# An antibody Fv against a Spo0A homolog

A phenylalanine on a loop, amid acidic side chains and leucines, is the most distinctive residue of this site on the stage 0 sporulation protein A homolog from Lachnospiraceae. All structures and binding outcomes here come from computer prediction, not experiment.

Target: MKKILLIDDNINFLKPLSNLLQKNFDVYMATGVKEAIQILESIHIDMICSDYFMGDGTGLDIIKKVNSLNICIPFIILSGLEDPELIQEVESCHAIFLNKTNPELLSKLCTIGYSE

Starting Fv: VH: QVQLTESGPGLVAPSQSLSITCTVSGFSLTTYSVHWVRQPPGKGLEWLVVIDAVGGTYYNSALKSRLSISKDNSKSQVFLKMNSLQTDDTAMYYCARSLSMSYWGQGTTLTVSS VL: DIELTQSPATLSVTPGDSVSLSCRASQSVDRLFHWYQQKSHESPRLLIKYASTLHSGIPSRFSGSGSGTDFTLSINSVETEDFGMYFCQQSKSPPLTFGGGTKLEIK

Backbone model:
């Protein structure tokens, strides 16, 4: 199974999403930027799904780190913040924006993770 | 029409707690984030906290030990609580929508005085 | 915390003048940067979002430029209604800090 890294400091969102994704992914979890980077430096990850705001930084900080490591994998910013200009900024960094309240969230993550 | 309206106690004694409510209309709290920002008289703006569409919260670390934020999506209300008030907590308190804070309430004044 | 430094603190002008307000961030905020106007006894009003995007309903005499650490708000041909406080703000990293403000006043 492909390995997905889920990054969110809200454990009440992170754990239920992880449980739902376990059917299709080998799921790794981080609660912040620092922990996410440690995982990315030690474990092969096929796809990243990150919250925007975290206690120690943002999902954009992780995008910059991923780029500096020459890691070319799908990167999703999953956020409750729905701001059209934020979406444009995320997409200009070659990441995908998905709203946390999207009713097709699981199917979209699976499509992105297993597309060629 | 998008509207945010703050309501609060006005005058509070030192060491007591603040509870203020932001009532929103024209948008859903399940779609947009709401921020609290304060402004002491004659001074600049200080961001306090945000609650996002799914209930995630992010606090100004300088105030985190004294702040809590929550919401009731069905009532279109966001709640801010601040404990252990001091006179330098005297300020106008605003709620605002979205990361770019495109809509602001009119603010509610808090005076902390004996 | 990302510190925002606005300059000048006060800017005295005559209506019809064109002006620029500066804001400098202590570290890069990319384009996650906004400008607000606040008139006496009013709530802040968003002018420019994401460094350069004019907010709906804001006159075209306002414009924003910059990215990273150095940002500018420009007002072409200042009108009497433009006098007041101007604040910059970053939304890259919590806490979402504001600058100290620039007062635009009549000469």

H: and L: mark the antibody's heavy and light chains, each numbered sequentially; target residues have no prefix. Each variant is built on and compared with the reference, the best design so far.

## H:T31R, H:Y58I, H:L99Y and L:S91Q

What follows from changing four CDRs together? Predicted affinity decreases sharply. Originally H:Thr31 rests against Glu82, H:Tyr58 and H:Leu99 against Phe53, and the L:Ser91 backbone hydrogen-bonds to Tyr52. The variant has no reliable pose, and no single substitution can be blamed.

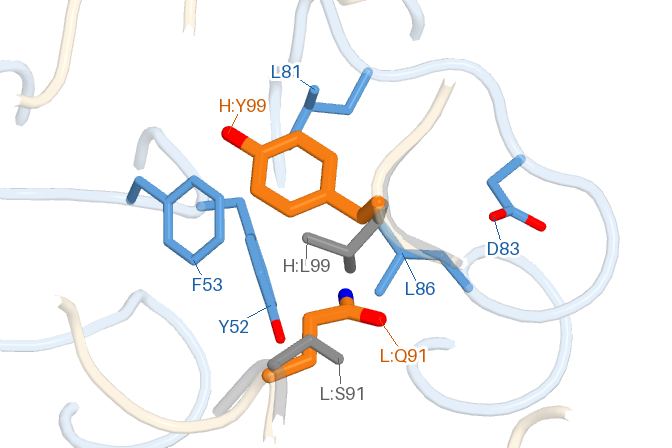
H:L99Y and L:S91Q overlaid on the earlier pose near Tyr52, Phe53 and Leu86, with old side chains gray, new ones orange and target residues blue. Throughout, dashed lines are the polar contacts of just the one model drawn; some don't hold up in repeat predictions, and the text doesn't count them.

## H:D52A and H:Y58L

Can CDR-H2 trade two polar groups for hydrocarbon? Predicted binding is greatly reduced, with no dependable pose. Alanine removes a charge near Asp51, but leucine cannot reproduce H:Tyr58's hydrogen bonds to Asp51 and the Phe53 backbone.

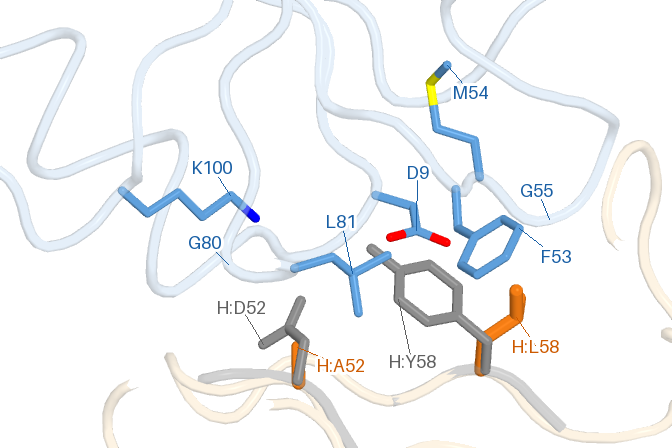
H:Y58L and H:D52A overlaid on the earlier pose near Phe53, Gly80 and Leu81.

## H:S33D, L:Y50E, L:S91N and L:L96Y

How does a more acidic set fare? The calculation strongly disfavors it and settles on no pose. H:Ser33 lay against Leu81, L:Leu96 against Phe53, and L:Tyr50 against Asp83 and Glu85, which might repel a glutamate.

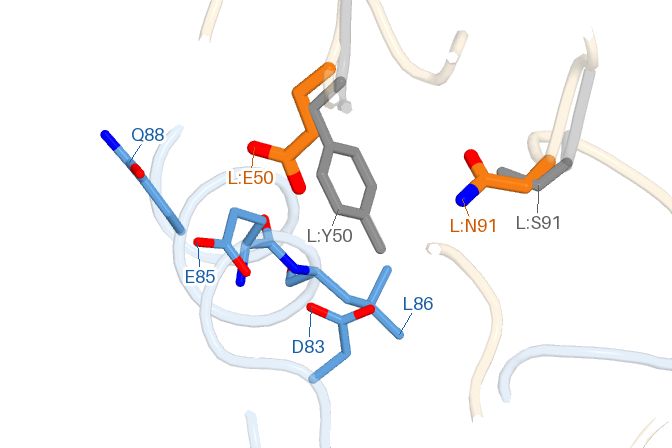
L:Y50E and L:S91N overlaid on the earlier pose near Asp83, Glu85 and Leu86.

## H:S33I, H:V54L, H:S98F and L:L32M

Is there room for more hydrophobic bulk? This combination is predicted to be very harmful. H:Ser33 adjoined Leu81, H:Val54 met Lys100, and H:Ser98 grazed Glu82 and Asp83. Crowding is possible, but the pose is too uncertain to tell.

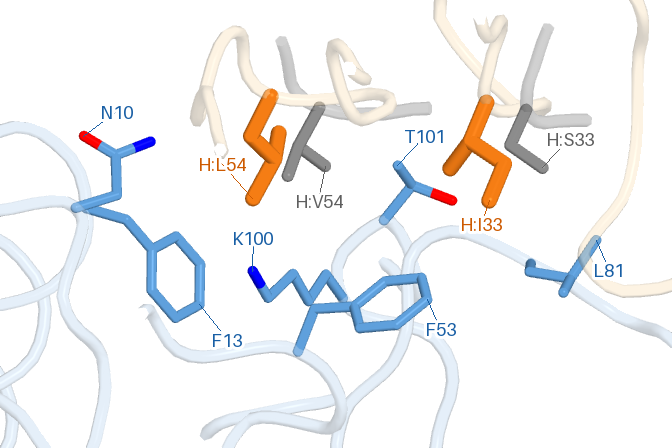
H:V54L and H:S33I with Phe53, Leu81 and Lys100.

## H:S100M and L:Y50E

What about methionine in CDR-H3 and glutamate in CDR-L2? Predicted affinity decreases steeply, leaving no trustworthy pose. Both original residues lay near Asp83, and the hydrogen bond from L:Tyr50 gives way to a possible charge conflict.

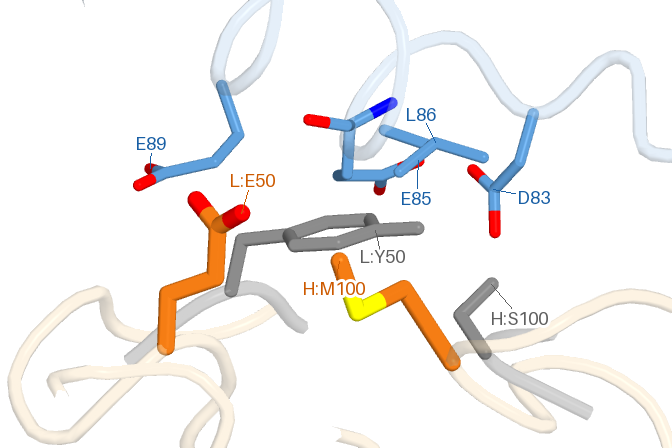
L:Y50E and H:S100M with Asp83, Glu85 and Leu86.

## H:Y58N

Can a small amide replace this CDR-H2 tyrosine? Predicted binding is reduced, and the pose is uncertain. Asparagine is probably too short to cover Phe53 while reaching Asp51.

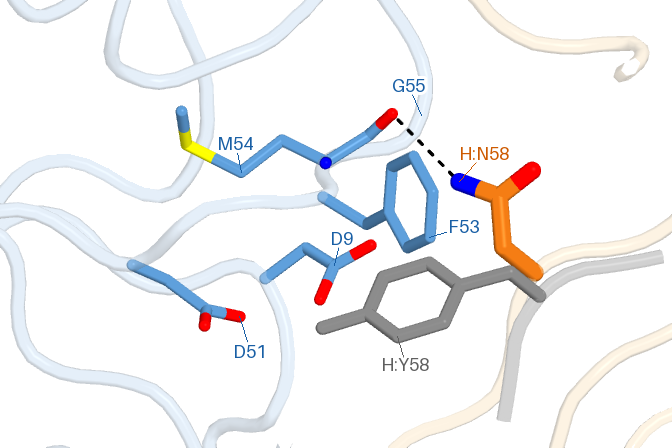
H:Y58N with Asp51, Phe53 and Met54.

## L:K92R

Does the choice of base in CDR-L3 matter? Arginine is favored by the calculation. It retains lysine's salt bridge to Asp61, remains near Lys64, and adds a hydrogen bond to Thr58 and contact with Leu60. Its broad guanidinium group plausibly serves more partners. This variant becomes the reference.

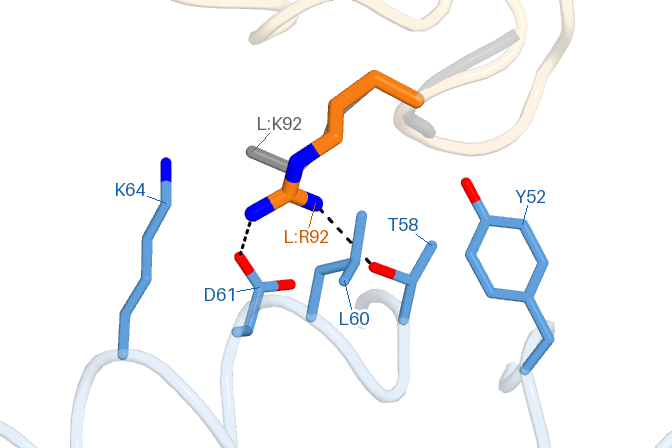
L:K92R with Thr58, Leu60, Asp61 and Lys64.

## H:S98N

What does an amide do in CDR-H3? Predicted affinity increases. Serine only brushed Glu82 and Asp83, whereas asparagine hydrogen-bonds to Asp83, probably through its longer reach. H:Asp52 also gains a salt bridge to Lys100, although H:Ala53 loses a backbone bond to Gly80. The substitution is carried forward.

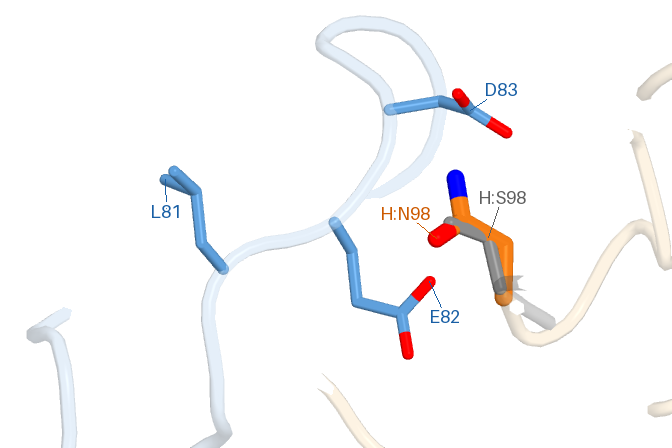
H:S98N with Leu81, Glu82 and Asp83.

## H:A53T, H:G56S, L:Y50T and L:S91I

How do these changes across CDR-H2, CDR-L2 and CDR-L3 combine? Predicted binding is improved, and all four are kept. H:Thr53 hydrogen-bonds to the Gly80 backbone and H:Ser56 to Asn10, where their predecessors hardly met the target. H:Ser100 gains a bond to Glu85.

These gains may offset losses: L:Thr50 keeps only Glu85 among tyrosine's partners, and position L:91 loses its backbone bond to Tyr52. Individual credit cannot be assigned.

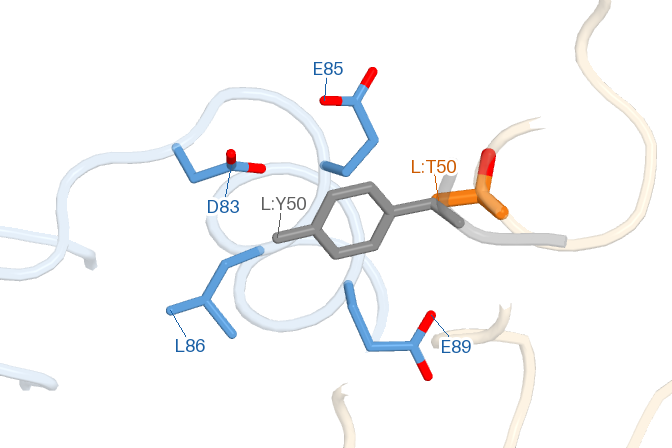
L:Y50T with Asp83, Glu85 and Leu86.

## H:T53I and L:P94L

What do aliphatic replacements in CDR-H2 and CDR-L3 bring? The pair is predicted to be helpful and enters the reference. H:Ile53 loses threonine's hydroxyl bond but preserves the backbone pairing with Gly80 and adds contact with Thr101. L:Leu94, like proline, lies against Phe53. Better nonpolar packing may outweigh H:Asn98 losing its bond to Asp83.

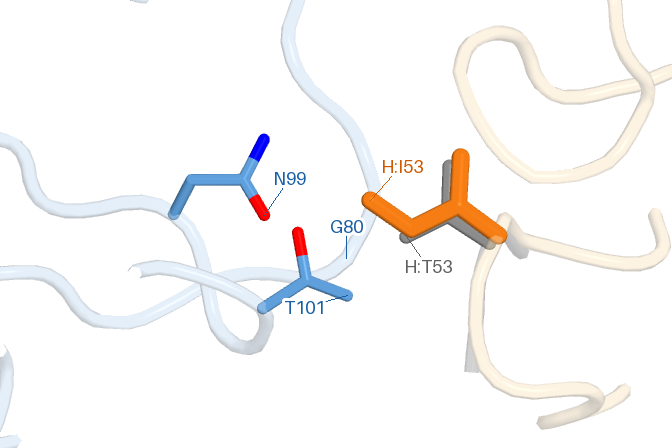
H:T53I with Gly80, Asn99 and Thr101.

## H:D52G, H:L99Y, L:R31I and L:L32V

Can three side chains shrink while one grows? Predicted binding is much reduced, and no clear pose emerges. Glycine has no side chain to replace H:Asp52 against Gly80 and Leu81, while H:Leu99 and L:Leu32 both lay against Leu86. The causes cannot be separated.

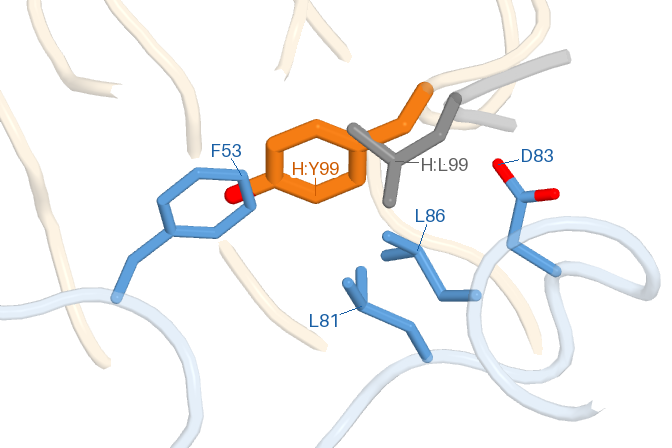
H:L99Y with Phe53, Leu81, Asp83 and Leu86.

## H:Y58R

Can arginine stand in for the CDR-H2 tyrosine? Predicted binding is essentially unchanged, so tyrosine stays. Arginine still covers Phe53, bonds to its backbone and forms salt bridges with Asp9 and Asp51, but loses Leu81. Unlike asparagine, both residues are long hydrogen-bond donors, which may be what matters.

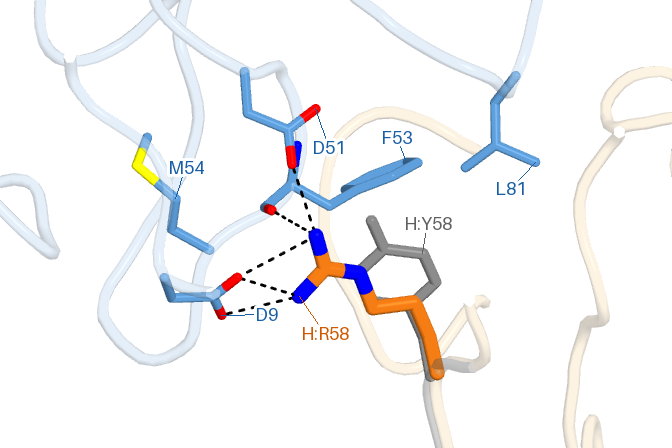
H:Y58R with Asp9, Asp51 and Phe53.

## H:L99Y

What does this CDR-H3 tyrosine do alone? It is strongly disfavored by the calculation. It keeps leucine's contacts with Phe53, Asp83 and Leu86 and adds Leu81, but H:Asp52 loses Gly80 and Leu81, and H:Ile53 loses its backbone bond. The ring seems to push CDR-H2 away, and may have hurt the earlier combinations containing it.

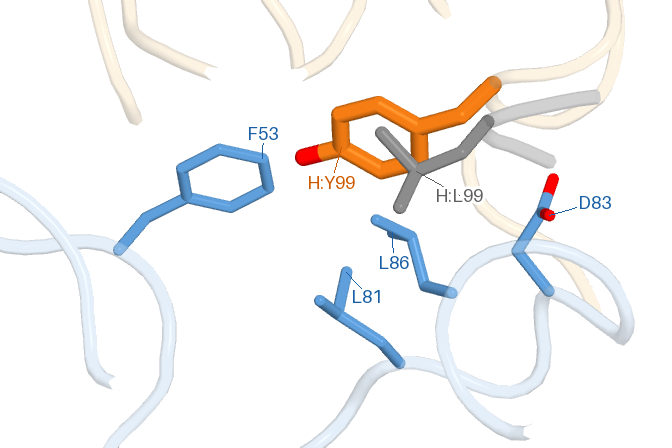
H:L99Y with Phe53, Leu81, Asp83 and Leu86.

## H:I53Y and H:N98K

How do a ring in CDR-H2 and a base in CDR-H3 fare? Predicted affinity decreases. H:Tyr53 bonds to the Ser79 backbone but forfeits the Gly80 pairing. H:Lys98 touches Asp83 without a salt bridge and gives up asparagine's bond to the Glu82 backbone. Either loss could be responsible.

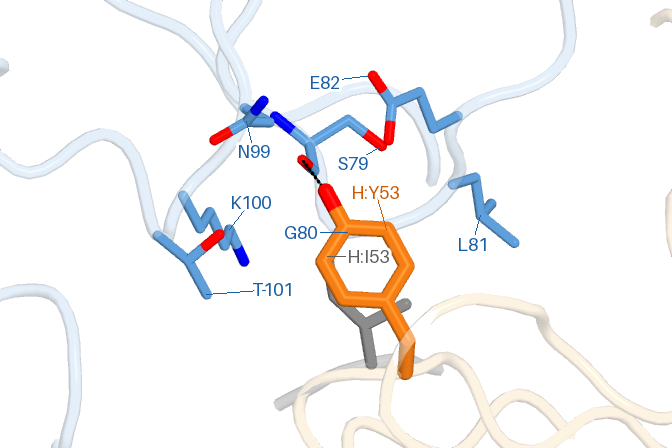
H:I53Y with Ser79, Gly80, Glu82 and Thr101.

## H:S100D

Does CDR-H3 accept an acid here? The substitution is predicted to be harmful. Serine's hydroxyl bonded to Asp83 and Glu85; aspartate keeps only the backbone bond to Asp83 and faces two carboxylates, making repulsion the likely cause.

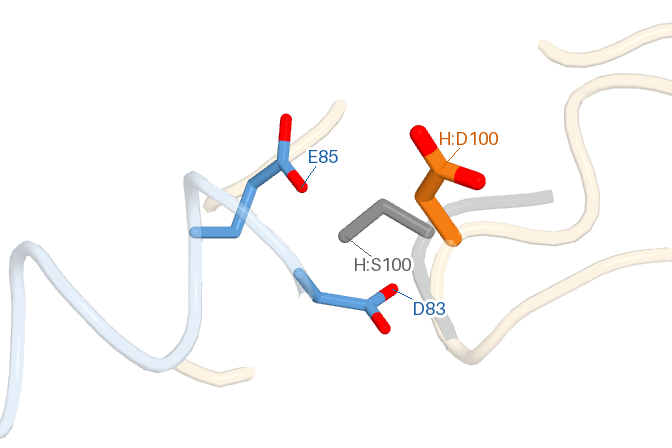
H:S100D with Asp83 and Glu85.

## H:V54L

What does one more carbon in CDR-H2 change? It is predicted to be harmless, with no clear gain, and valine stays. Leucine meets Thr101 as well as Lys100, suggesting a forgiving position.

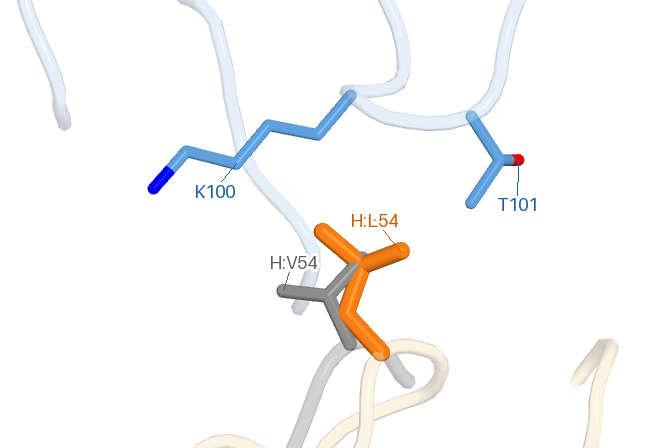
H:V54L with Lys100 and Thr101.

## H:S33D, H:D52L, H:L99F and L:K49R

How do three heavy-chain changes combine with a framework substitution? Predicted affinity decreases greatly. L:Arg49 preserves the Glu85 salt bridge and H:Asp33 remains marginal, but H:Leu52 loses Gly80 and Leu81, and H:Ile53 its backbone bond. This resembles H:L99Y, hinting that H:Phe99 also crowds the site.

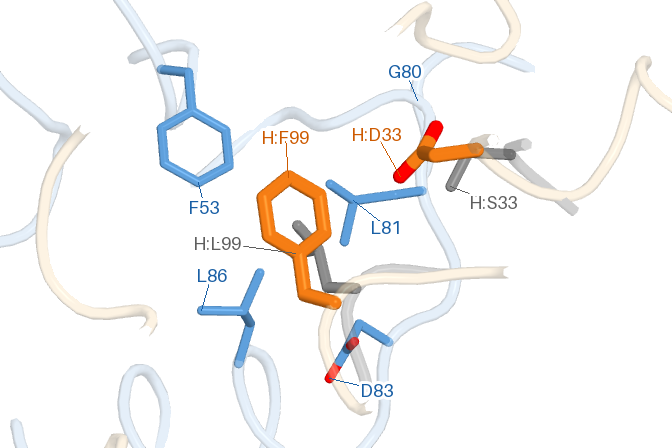
H:L99F and H:S33D with Phe53, Gly80, Leu81 and Leu86.

## L:L32Y

Does a ring suit CDR-L1? Predicted binding is sharply reduced. Tyrosine adds Leu60 to leucine's partners, Leu86 and Glu89, but H:Ser100 and L:His34 both lose contact with Glu85. Its bulk may shift the antibody against this helix.

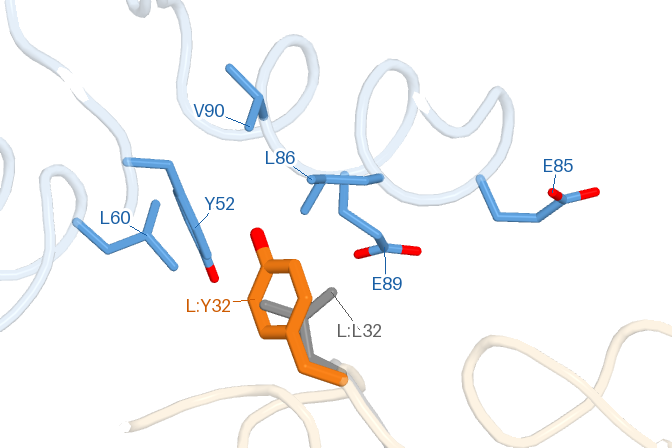
L:L32Y with Leu60, Glu85, Leu86 and Glu89.

## What this target wants

The best design carries H:A53I, H:G56S, H:S98N, L:Y50T, L:S91I, L:K92R and L:P94L. Its interface is confidently modelled, and its predicted binding is greatly improved over the start.

Final Fv: VH: QVQLTESGPGLVAPSQSLSITCTVSGFSLTTYSVHWVRQPPGKGLEWLVVIDIVGSTYYNSALKSRLSISKDNSKSQVFLKMNSLQTDDTAMYYCARNLSMSYWGQGTTLTVSS VL: DIELTQSPATLSVTPGDSVSLSCRASQSVDRLFHWYQQKSHESPRLLIKTASTLHSGIPSRFSGSGSGTDFTLSINSVETEDFGMYFCQQIRSLPLTFGGGTKLEIK

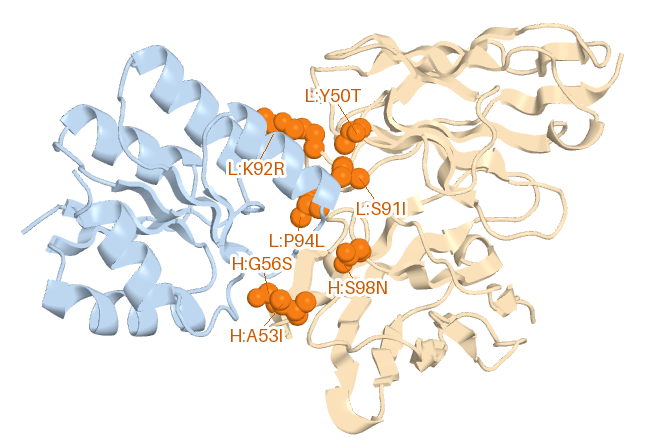
The final complex, with the target pale blue, the binder pale orange and side chains differing from the start as orange spheres.

The predictions favor leucines at H:99 and L:32 against Leu86, with H:Leu99 and L:Leu94 meeting Phe53. Position H:58 suits a long donor, tyrosine or arginine, spanning Phe53 and Asp51. They also favor neutral donors along Glu82 to Glu85, namely H:Asn98 and H:Ser100, and arginine at L:92 beside Thr58 and Asp61. H:Ile53 pairs with the Gly80 backbone, H:Ser56 bonds to Asn10 and L:Lys49 bridges to Glu85, though none was changed alone.

The predictions disfavor tyrosine at H:99 or L:32, asparagine at H:58 and aspartate at H:100. Combinations that introduce L:Glu50 or replace H:Asp52 also fare poorly. Extra contacts appear to count for little when they displace existing hydrogen bonds to Gly80 or Glu85.